A loop phenylalanine, with a tyrosine as its neighbor, lay at the center of the site on the target, a glycosyltransferase family 1 protein from Flavobacterium. The binder was an 80-residue minibinder that met it with two helices. All structures and outcomes here were computed, with each verdict coming from a predicted complex and none from an experiment.

Target sequence: MKSIVFDIRNYDTNVPMDDYDIICVEEIQNKYDTVACSFVTADVVDRIRLHRVKIKFEWLDSATNLTVDNFLFVQESNMLFFNSPYQWGVIDIANKILKRREDAFYLPTIYRYDNFILVHDELYAESVKYNGERIDNVPIDPPYEMKEYEDRIEYNSPVYGHHILKTC

Starting binder: MSEKEEALEALFDFYEHRLRNLGQQMRRVKKLRARVEAAGGGDGSESLREALRKAEDKVRLVATSIALSFPIEYAKIMAL

Co-folded model of the target and the binder:
Amino acid sequence: MKSIVFDIRNYDTNVPMDDYDIICVEEIQNKYDTVACSFVTADVVDRIRLHRVKIKFEWLDSATNLTVDNFLFVQESNMLFFNSPYQWGVIDIANKILKRREDAFYLPTIYRYDNFILVHDELYAESVKYNGERIDNVPIDPPYEMKEYEDRIEYNSPVYGHHILKTC
Amino acid sequence: MSEKEEALEALFDFYEHRLRNLGQQMRRVKKLRARVEAAGGGDGSESLREALRKAEDKVRLVATSIALSFPIEYAKIMAL
Repeated sequence: MKSIVFDIRNYDTNVPMDDYDIICVEEIQNKYDTVACSFVTADVVDRIRLHRVKIKFEWLDSATNLTVDNFLFVQESNMLFFNSPYQWGVIDIANKILKRREDAFYLPTIYRYDNFILVHDELYAESVKYNGERIDNVPIDPPYEMKEYEDRIEYNSPVYGHHILKTC
Repeated sequence: MSEKEEALEALFDFYEHRLRNLGQQMRRVKKLRARVEAAGGGDGSESLREALRKAEDKVRLVATSIALSFPIEYAKIMAL
């Protein structure tokens, strides 16, 4: 059974260290504009260390204090889901690739279901395969009613109305 | 506590949380506006302007959602 171990270091400045495999820049392609960073080492372990990935996160407008609670490891796919204040995303640990980086309103939640991952943002819900690929995406607005079915989730939102999110 | 009183407390807790999150996005807009102004419109500021536009859209959408939904949800509870 695979597990994951984190070493997380958060800084209130953009520390110029280049010891990383992946860089995740919040919103911006230009490093000149970021003002803070976090360094994360993630080790996937099954008796011995199978994989290590080193990730630098760069933050646009304020320091973000990442903890292990910002991460969800999906052992079946070796995918590492993460959230932060204004984004969520997926890291392919085995290949050392930032697979996805998606915009979010504030601290989207990431839930593991038996056959998919569910991401809730203030403005949308997204169903995601264990390998990080999108299944479906619909608008929602809280407080919504949600009903779970075998192949879908039905939302009824006060303003955005009725939407069906496929989950397979 | 009555069914109505419990529902009201839950409603207020829920929208208080939404308003705090909206406040975070408003603070981000203010910071990005200051940075865009300081950059002066050079080519290096294109990403900042896009981030600012996105943050402003988020504020508008969520503020609108709250303004439309809160009276509806409040009225439902007061009818209990």

That aromatic pair was the target's F105 and Y106. To one side lay the acidic E26, E27, D33 and D61, along with L60 and Y86. To the other lay E122, L123 and the prolines P142, P143 and P158. Every mutation below was made in the binder, and each candidate was compared with its parent, the best design up to that point.

In silico, the affinity of the first candidate, R18→N + Q25→D + L68→A, fell far below the starting design's. On the binder's first helix, R18 had formed a salt bridge with the target's E122 and a hydrogen bond to its P142 backbone, while Q25 had bonded to the F105 backbone. On the second helix, L68 had rested against the target's V159. The replacements were shorter or oppositely suited to an acidic surface, but the candidate could not be placed reliably and the blame could not be divided.

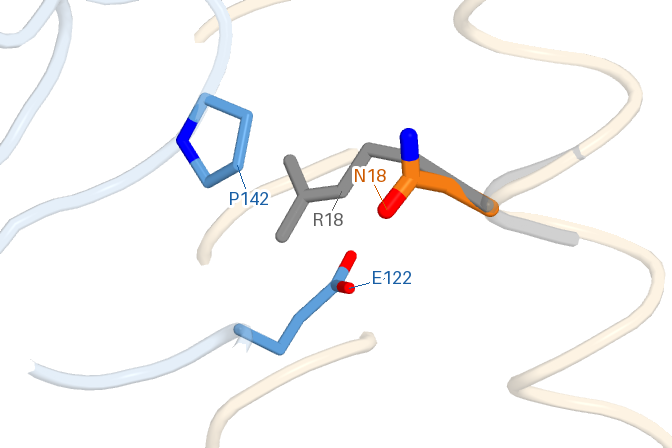
R18→N overlaid on the parent's pose near the target's E122 and P142, with the old side chain gray, the new one orange and target residues blue. These views use one predicted model apiece and draw its polar contacts as dashes; the text follows the consensus of the predictions, so the two can differ.

For binding to the target, R28→W was predicted to be strongly detrimental. From the first helix, R28 had bridged the target's E26 and D61 and leaned on its Y86. With tryptophan, no dependable complex emerged. A bulky, uncharged ring probably could not stand in for a positive group between two carboxylates.

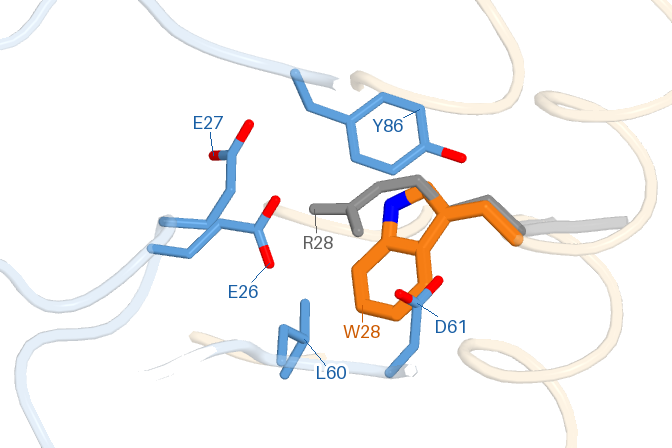
R28→W overlaid on the parent's pose, among the target's E26, D61 and Y86.

The computed consequence of K58→E + L68→F + E73→D, all on the second helix, was a large loss in complex formation. K58 had paired with the target's D103, bonded to its A104 backbone and lain along F105. L68 had touched the target's V159, and E73 its P143 and P158. The model settled on no clear pose. Reversing the charge beside D103 was a plausible cause, though it was not tested alone.

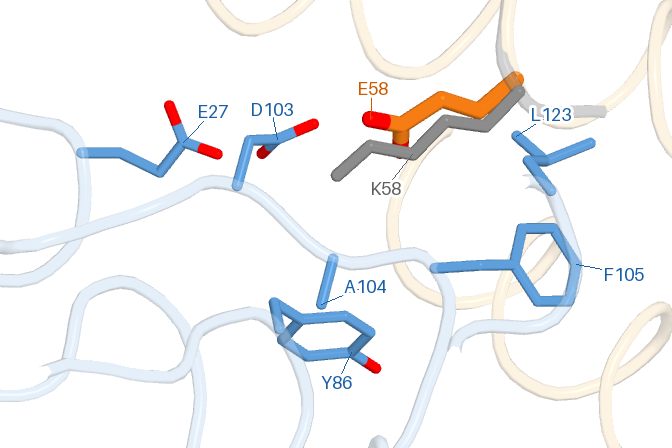
K58→E overlaid on the parent's pose, near the target's D103, A104 and F105.

In silico, the Q24→H variant's affinity improved over the parent's. Like the glutamine, this first-helix histidine lay against the target's Y106, and a backbone hydrogen bond to the target's Y86 appeared. Farther off, the binder's L48 shifted from the target's D33 to Y32. A flat imidazole may have suited the tyrosine ring better than a flexible amide. This candidate became the parent.

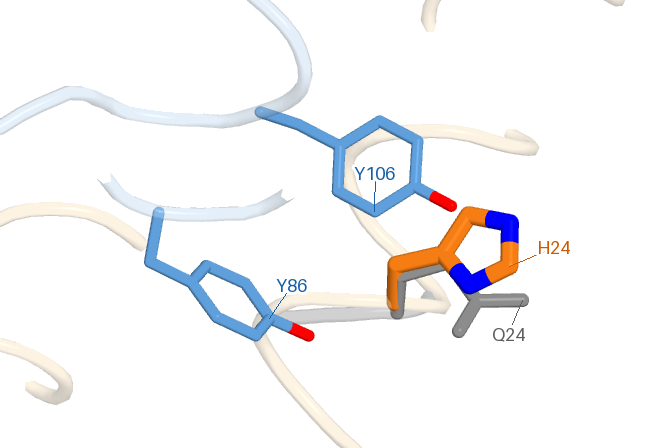
Q24→H beside the target's Y86 and Y106.

A51→L was predicted to be beneficial for binding. On the second helix, alanine had reached only the target's E27, whereas leucine also met its Y32. The binder's S47 gained packing and a backbone hydrogen bond with Y32, and its K31 bonded to the target's D61 backbone. The larger nonpolar side chain seemed to fill space that a methyl group had left open. L51 was carried forward with H24.

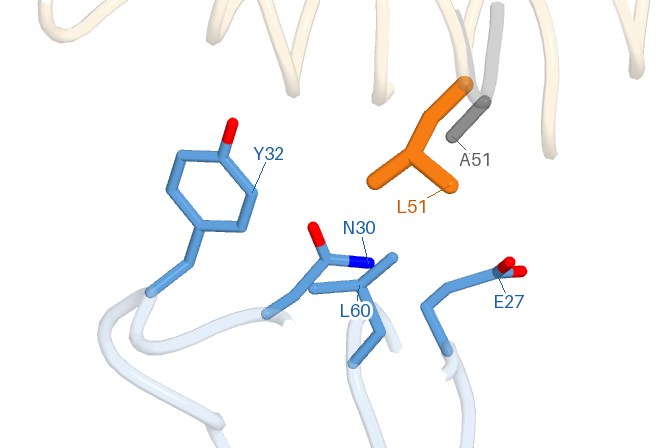
A51→L with the target's E27, N30, Y32 and L60.

For L32→F + S47→R + L61→I, the modelled effect on complex formation was a gain. On the first helix, F32 sat against the target's L60, which leucine had by then only grazed. On the second, R47 gave up serine's contacts with the target's Y32 and just brushed Q29 and N30, while I61 kept leucine's contact with F105. The binder's L51 now reached the target's L60 too, its S65 met L123 and its Q25 met Y106, though the H24 bond to Y86 and an R28 salt bridge to E27 were among the losses. Fuller nonpolar cover of L60 was a reasonable explanation, but no mutation could be credited alone. All three passed into the new parent.

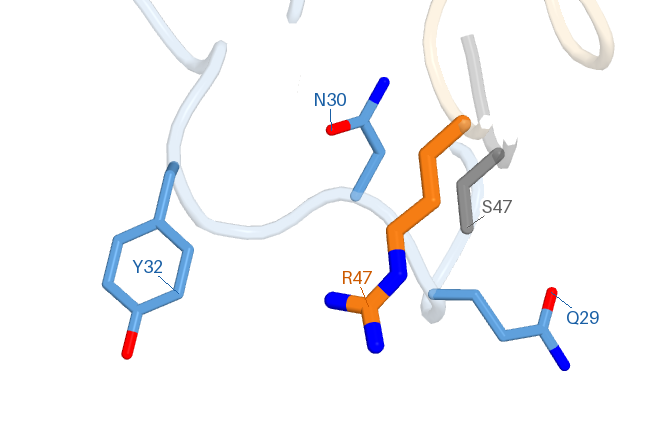
S47→R near the target's Q29, N30 and Y32.

In silico, affinity declined with K31→L + K58→Y + I72→Y. L31 still touched the target's D61, and Y72 its P158. Y58 lay against the target's F105 and L123 but lacked lysine's hydrogen bond to the A104 backbone. The binder's R28 also lost its salt bridge with D61, and its I61 left F105, although H24 and Q25 recovered hydrogen bonds. Removing two positive charges from an acidic interface may have cost more than the added rings returned. The parent was kept.

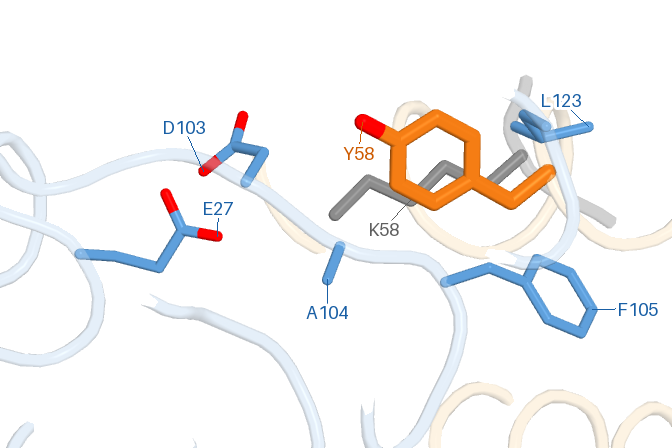
K58→Y among the target's D103, A104, F105 and L123.

For binding, R28→Y was expected to be severely detrimental. The arginine's salt bridges to the target's E26 and D61 gave way to a complex too uncertain to read. Tyrosine offered a hydroxyl but, like tryptophan, no charge, which suggested that a polar aromatic was not enough here.

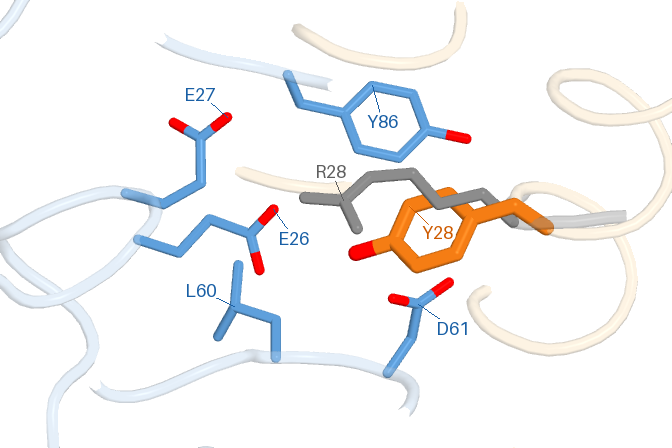
R28→Y overlaid on the parent's pose, with the target's E26, D61 and Y86.

The predicted result of R18→V + R28→K + S69→N was a steep loss in complex formation. The parent had used R18 at the target's E122 and P142, R28 at its E26 and D61, and S69 against its P158. No trustworthy pose remained. Valine could not form R18's salt bridge, and lysine kept R28's charge without its broad guanidinium group, so either change might have been responsible, as might the larger residue at 69.

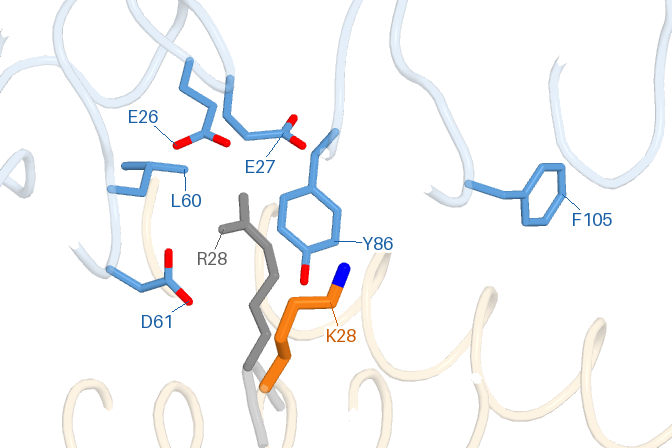
R28→K overlaid on the parent's pose, near the target's E26, D61 and Y86.

In silico, the R28→D variant's affinity dropped far below the parent's. The mutation put a short, negative side chain where arginine had joined the target's E26 and D61, and the binder found no convincing position. Repulsion probably compounded the loss of the salt bridges.

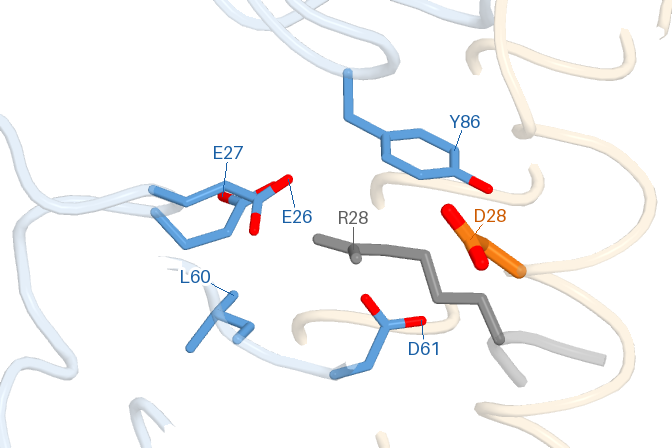
R28→D overlaid on the parent's pose, facing the target's E26 and D61.

R28→K + R47→K + E73→D was computed to be highly detrimental to binding. The binder took a different pose. K28 left the target's E26 and D61 for E122, D141 and the P142 backbone. K47 moved from the target's Q29 and N30 to E145, and D73 bonded to its S62, where glutamate had lain on P143 and P158. These new bonds belonged to a much poorer arrangement. Lysine may have been unable to hold arginine's place, though E73→D could also have contributed.

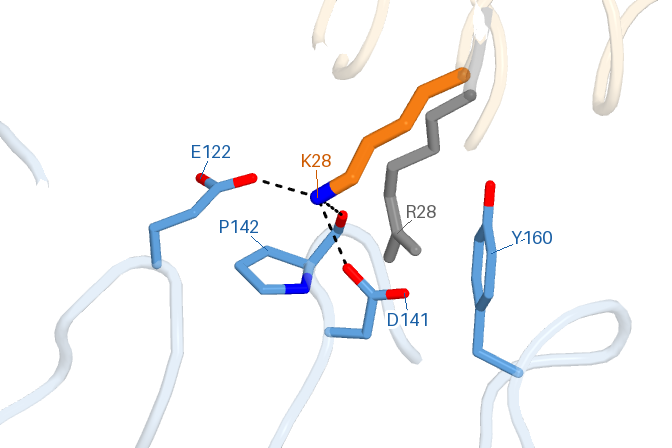
R28→K with the parent overlaid on the new pose, near the target's E122, D141 and P142.

For F14→I + V62→H + I72→D, the model showed essentially no difference in complex formation. On the second helix, H62 kept valine's contacts with the target's F105 and E122 and added a hydrogen bond to E122, while D72 lost isoleucine's contact with P158. On the first, I14 retained the target's P143 but not P142. A polar gain may have offset the lost packing, or each change may have mattered little. The parent stayed.

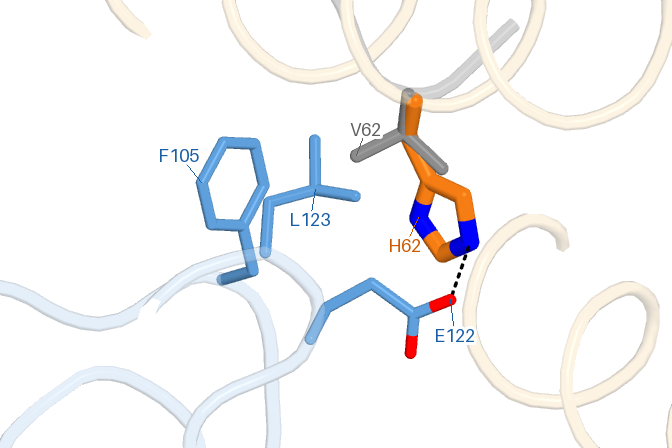
V62→H with the target's F105, E122 and L123.

In silico, H24→V + Q25→I + L68→M left affinity far below the parent's. H24 and Q25 had both lain against the target's Y106, and L68 against its V159. No reliable complex was obtained. Two adjacent β-branched residues may have strained the first helix or fitted the tyrosine poorly, but the effect of M68 could not be separated from theirs.

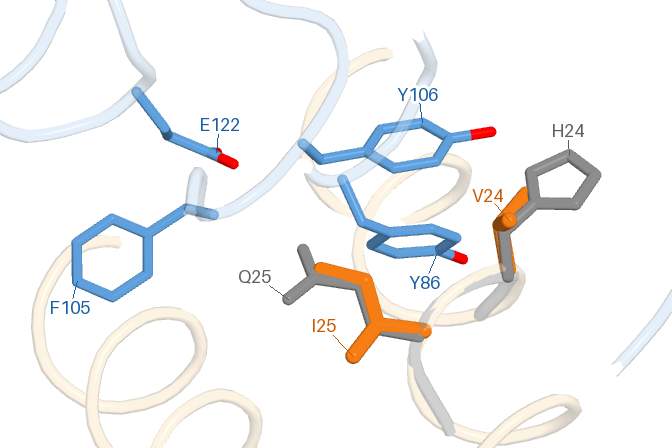
Q25→I and H24→V overlaid on the parent's pose, near the target's Y86, F105 and Y106.

For binding, R47→K was predicted to be neutral. Arginine had only skimmed the target's Q29 and N30, and lysine skimmed N30. The position appeared peripheral, which pointed to R28→K or E73→D as the trouble in the earlier candidate that combined them with this mutation. R47 was retained.

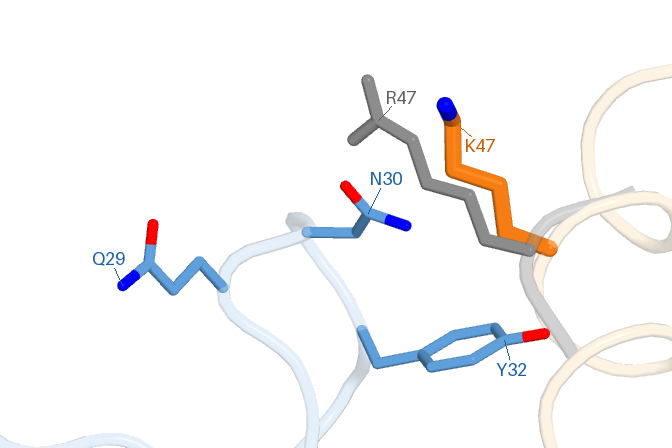
R47→K beside the target's Q29, N30 and Y32.

The modelled consequence of Y15→T + Q25→K + E56→Q was a large loss in complex formation. The binder's Y15 had covered the target's P143 and its Q25 had touched Y106, while its E56 had no lasting contact. The candidate's pose was unresolved. Losing a ring against proline or altering Q25 seemed the likelier causes, but neither was isolated.

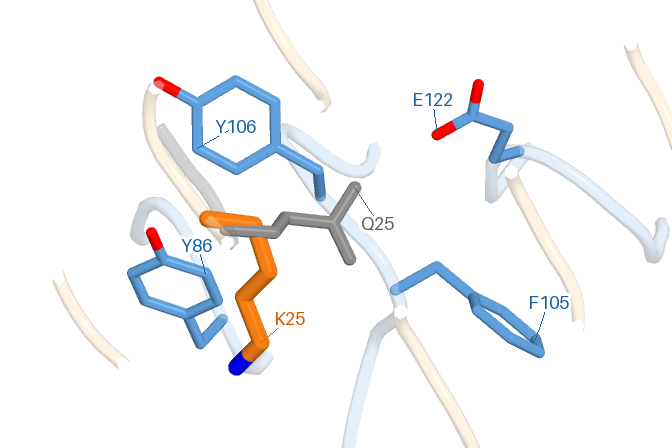
Q25→K overlaid on the parent's pose, near the target's Y86, F105 and Y106.

In silico, the L48→I variant's affinity was on par with the parent's. Leucine, on the second helix, had touched the target's D33, whereas isoleucine made no consistent contact. A nonpolar side chain against an aspartate had probably contributed little. The mutation was not adopted.

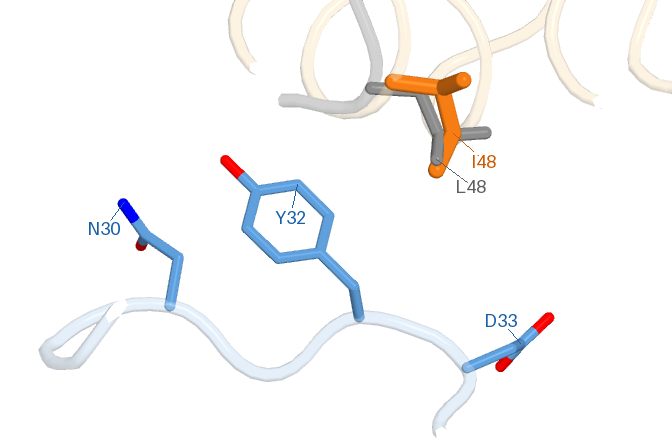
L48→I near the target's N30, Y32 and D33.

The best design overall carried Q24→H + L32→F + S47→R + A51→L + L61→I. Its interface was modelled with confidence, and its predicted binding was far better than the starting design's.

Final binder: MSEKEEALEALFDFYEHRLRNLGHQMRRVKKFRARVEAAGGGDGSERLRELLRKAEDKVRIVATSIALSFPIEYAKIMAL

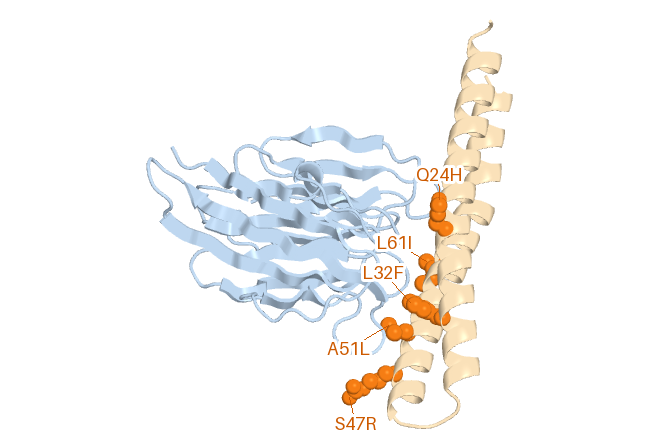
The final complex, with the target pale blue, the binder pale orange and the side chains that differ from the start as orange spheres.

The predictions favored a binder that met this target's acidic loops with positive side chains and its rings and leucines with close packing. The clearest preference was for arginine at binder position 28, between the target's E26 and D61. Aromatic and acidic replacements there were sharply disfavored, and lysine fared badly in both combinations tried. Histidine was favored at 24, against the target's Y106, and leucine at 51, near its E27 and L60. The binder's F32 on L60 and I61 on F105 were supported only as part of a group.

The predictions also favored keeping the binder's R18 at the target's E122, K58 by its A104 and F105, Q25 at Y106, and Y15, L68 and E73 along the proline-rich flank, although these were only ever changed in combination. Positions 47 and 48 tolerated conservative swaps, and 14, 62 and 72 tolerated a joint change. The moves to avoid were removing or reversing positive charge opposite the target's carboxylates, and assuming that added bulk would make up for a lost salt bridge.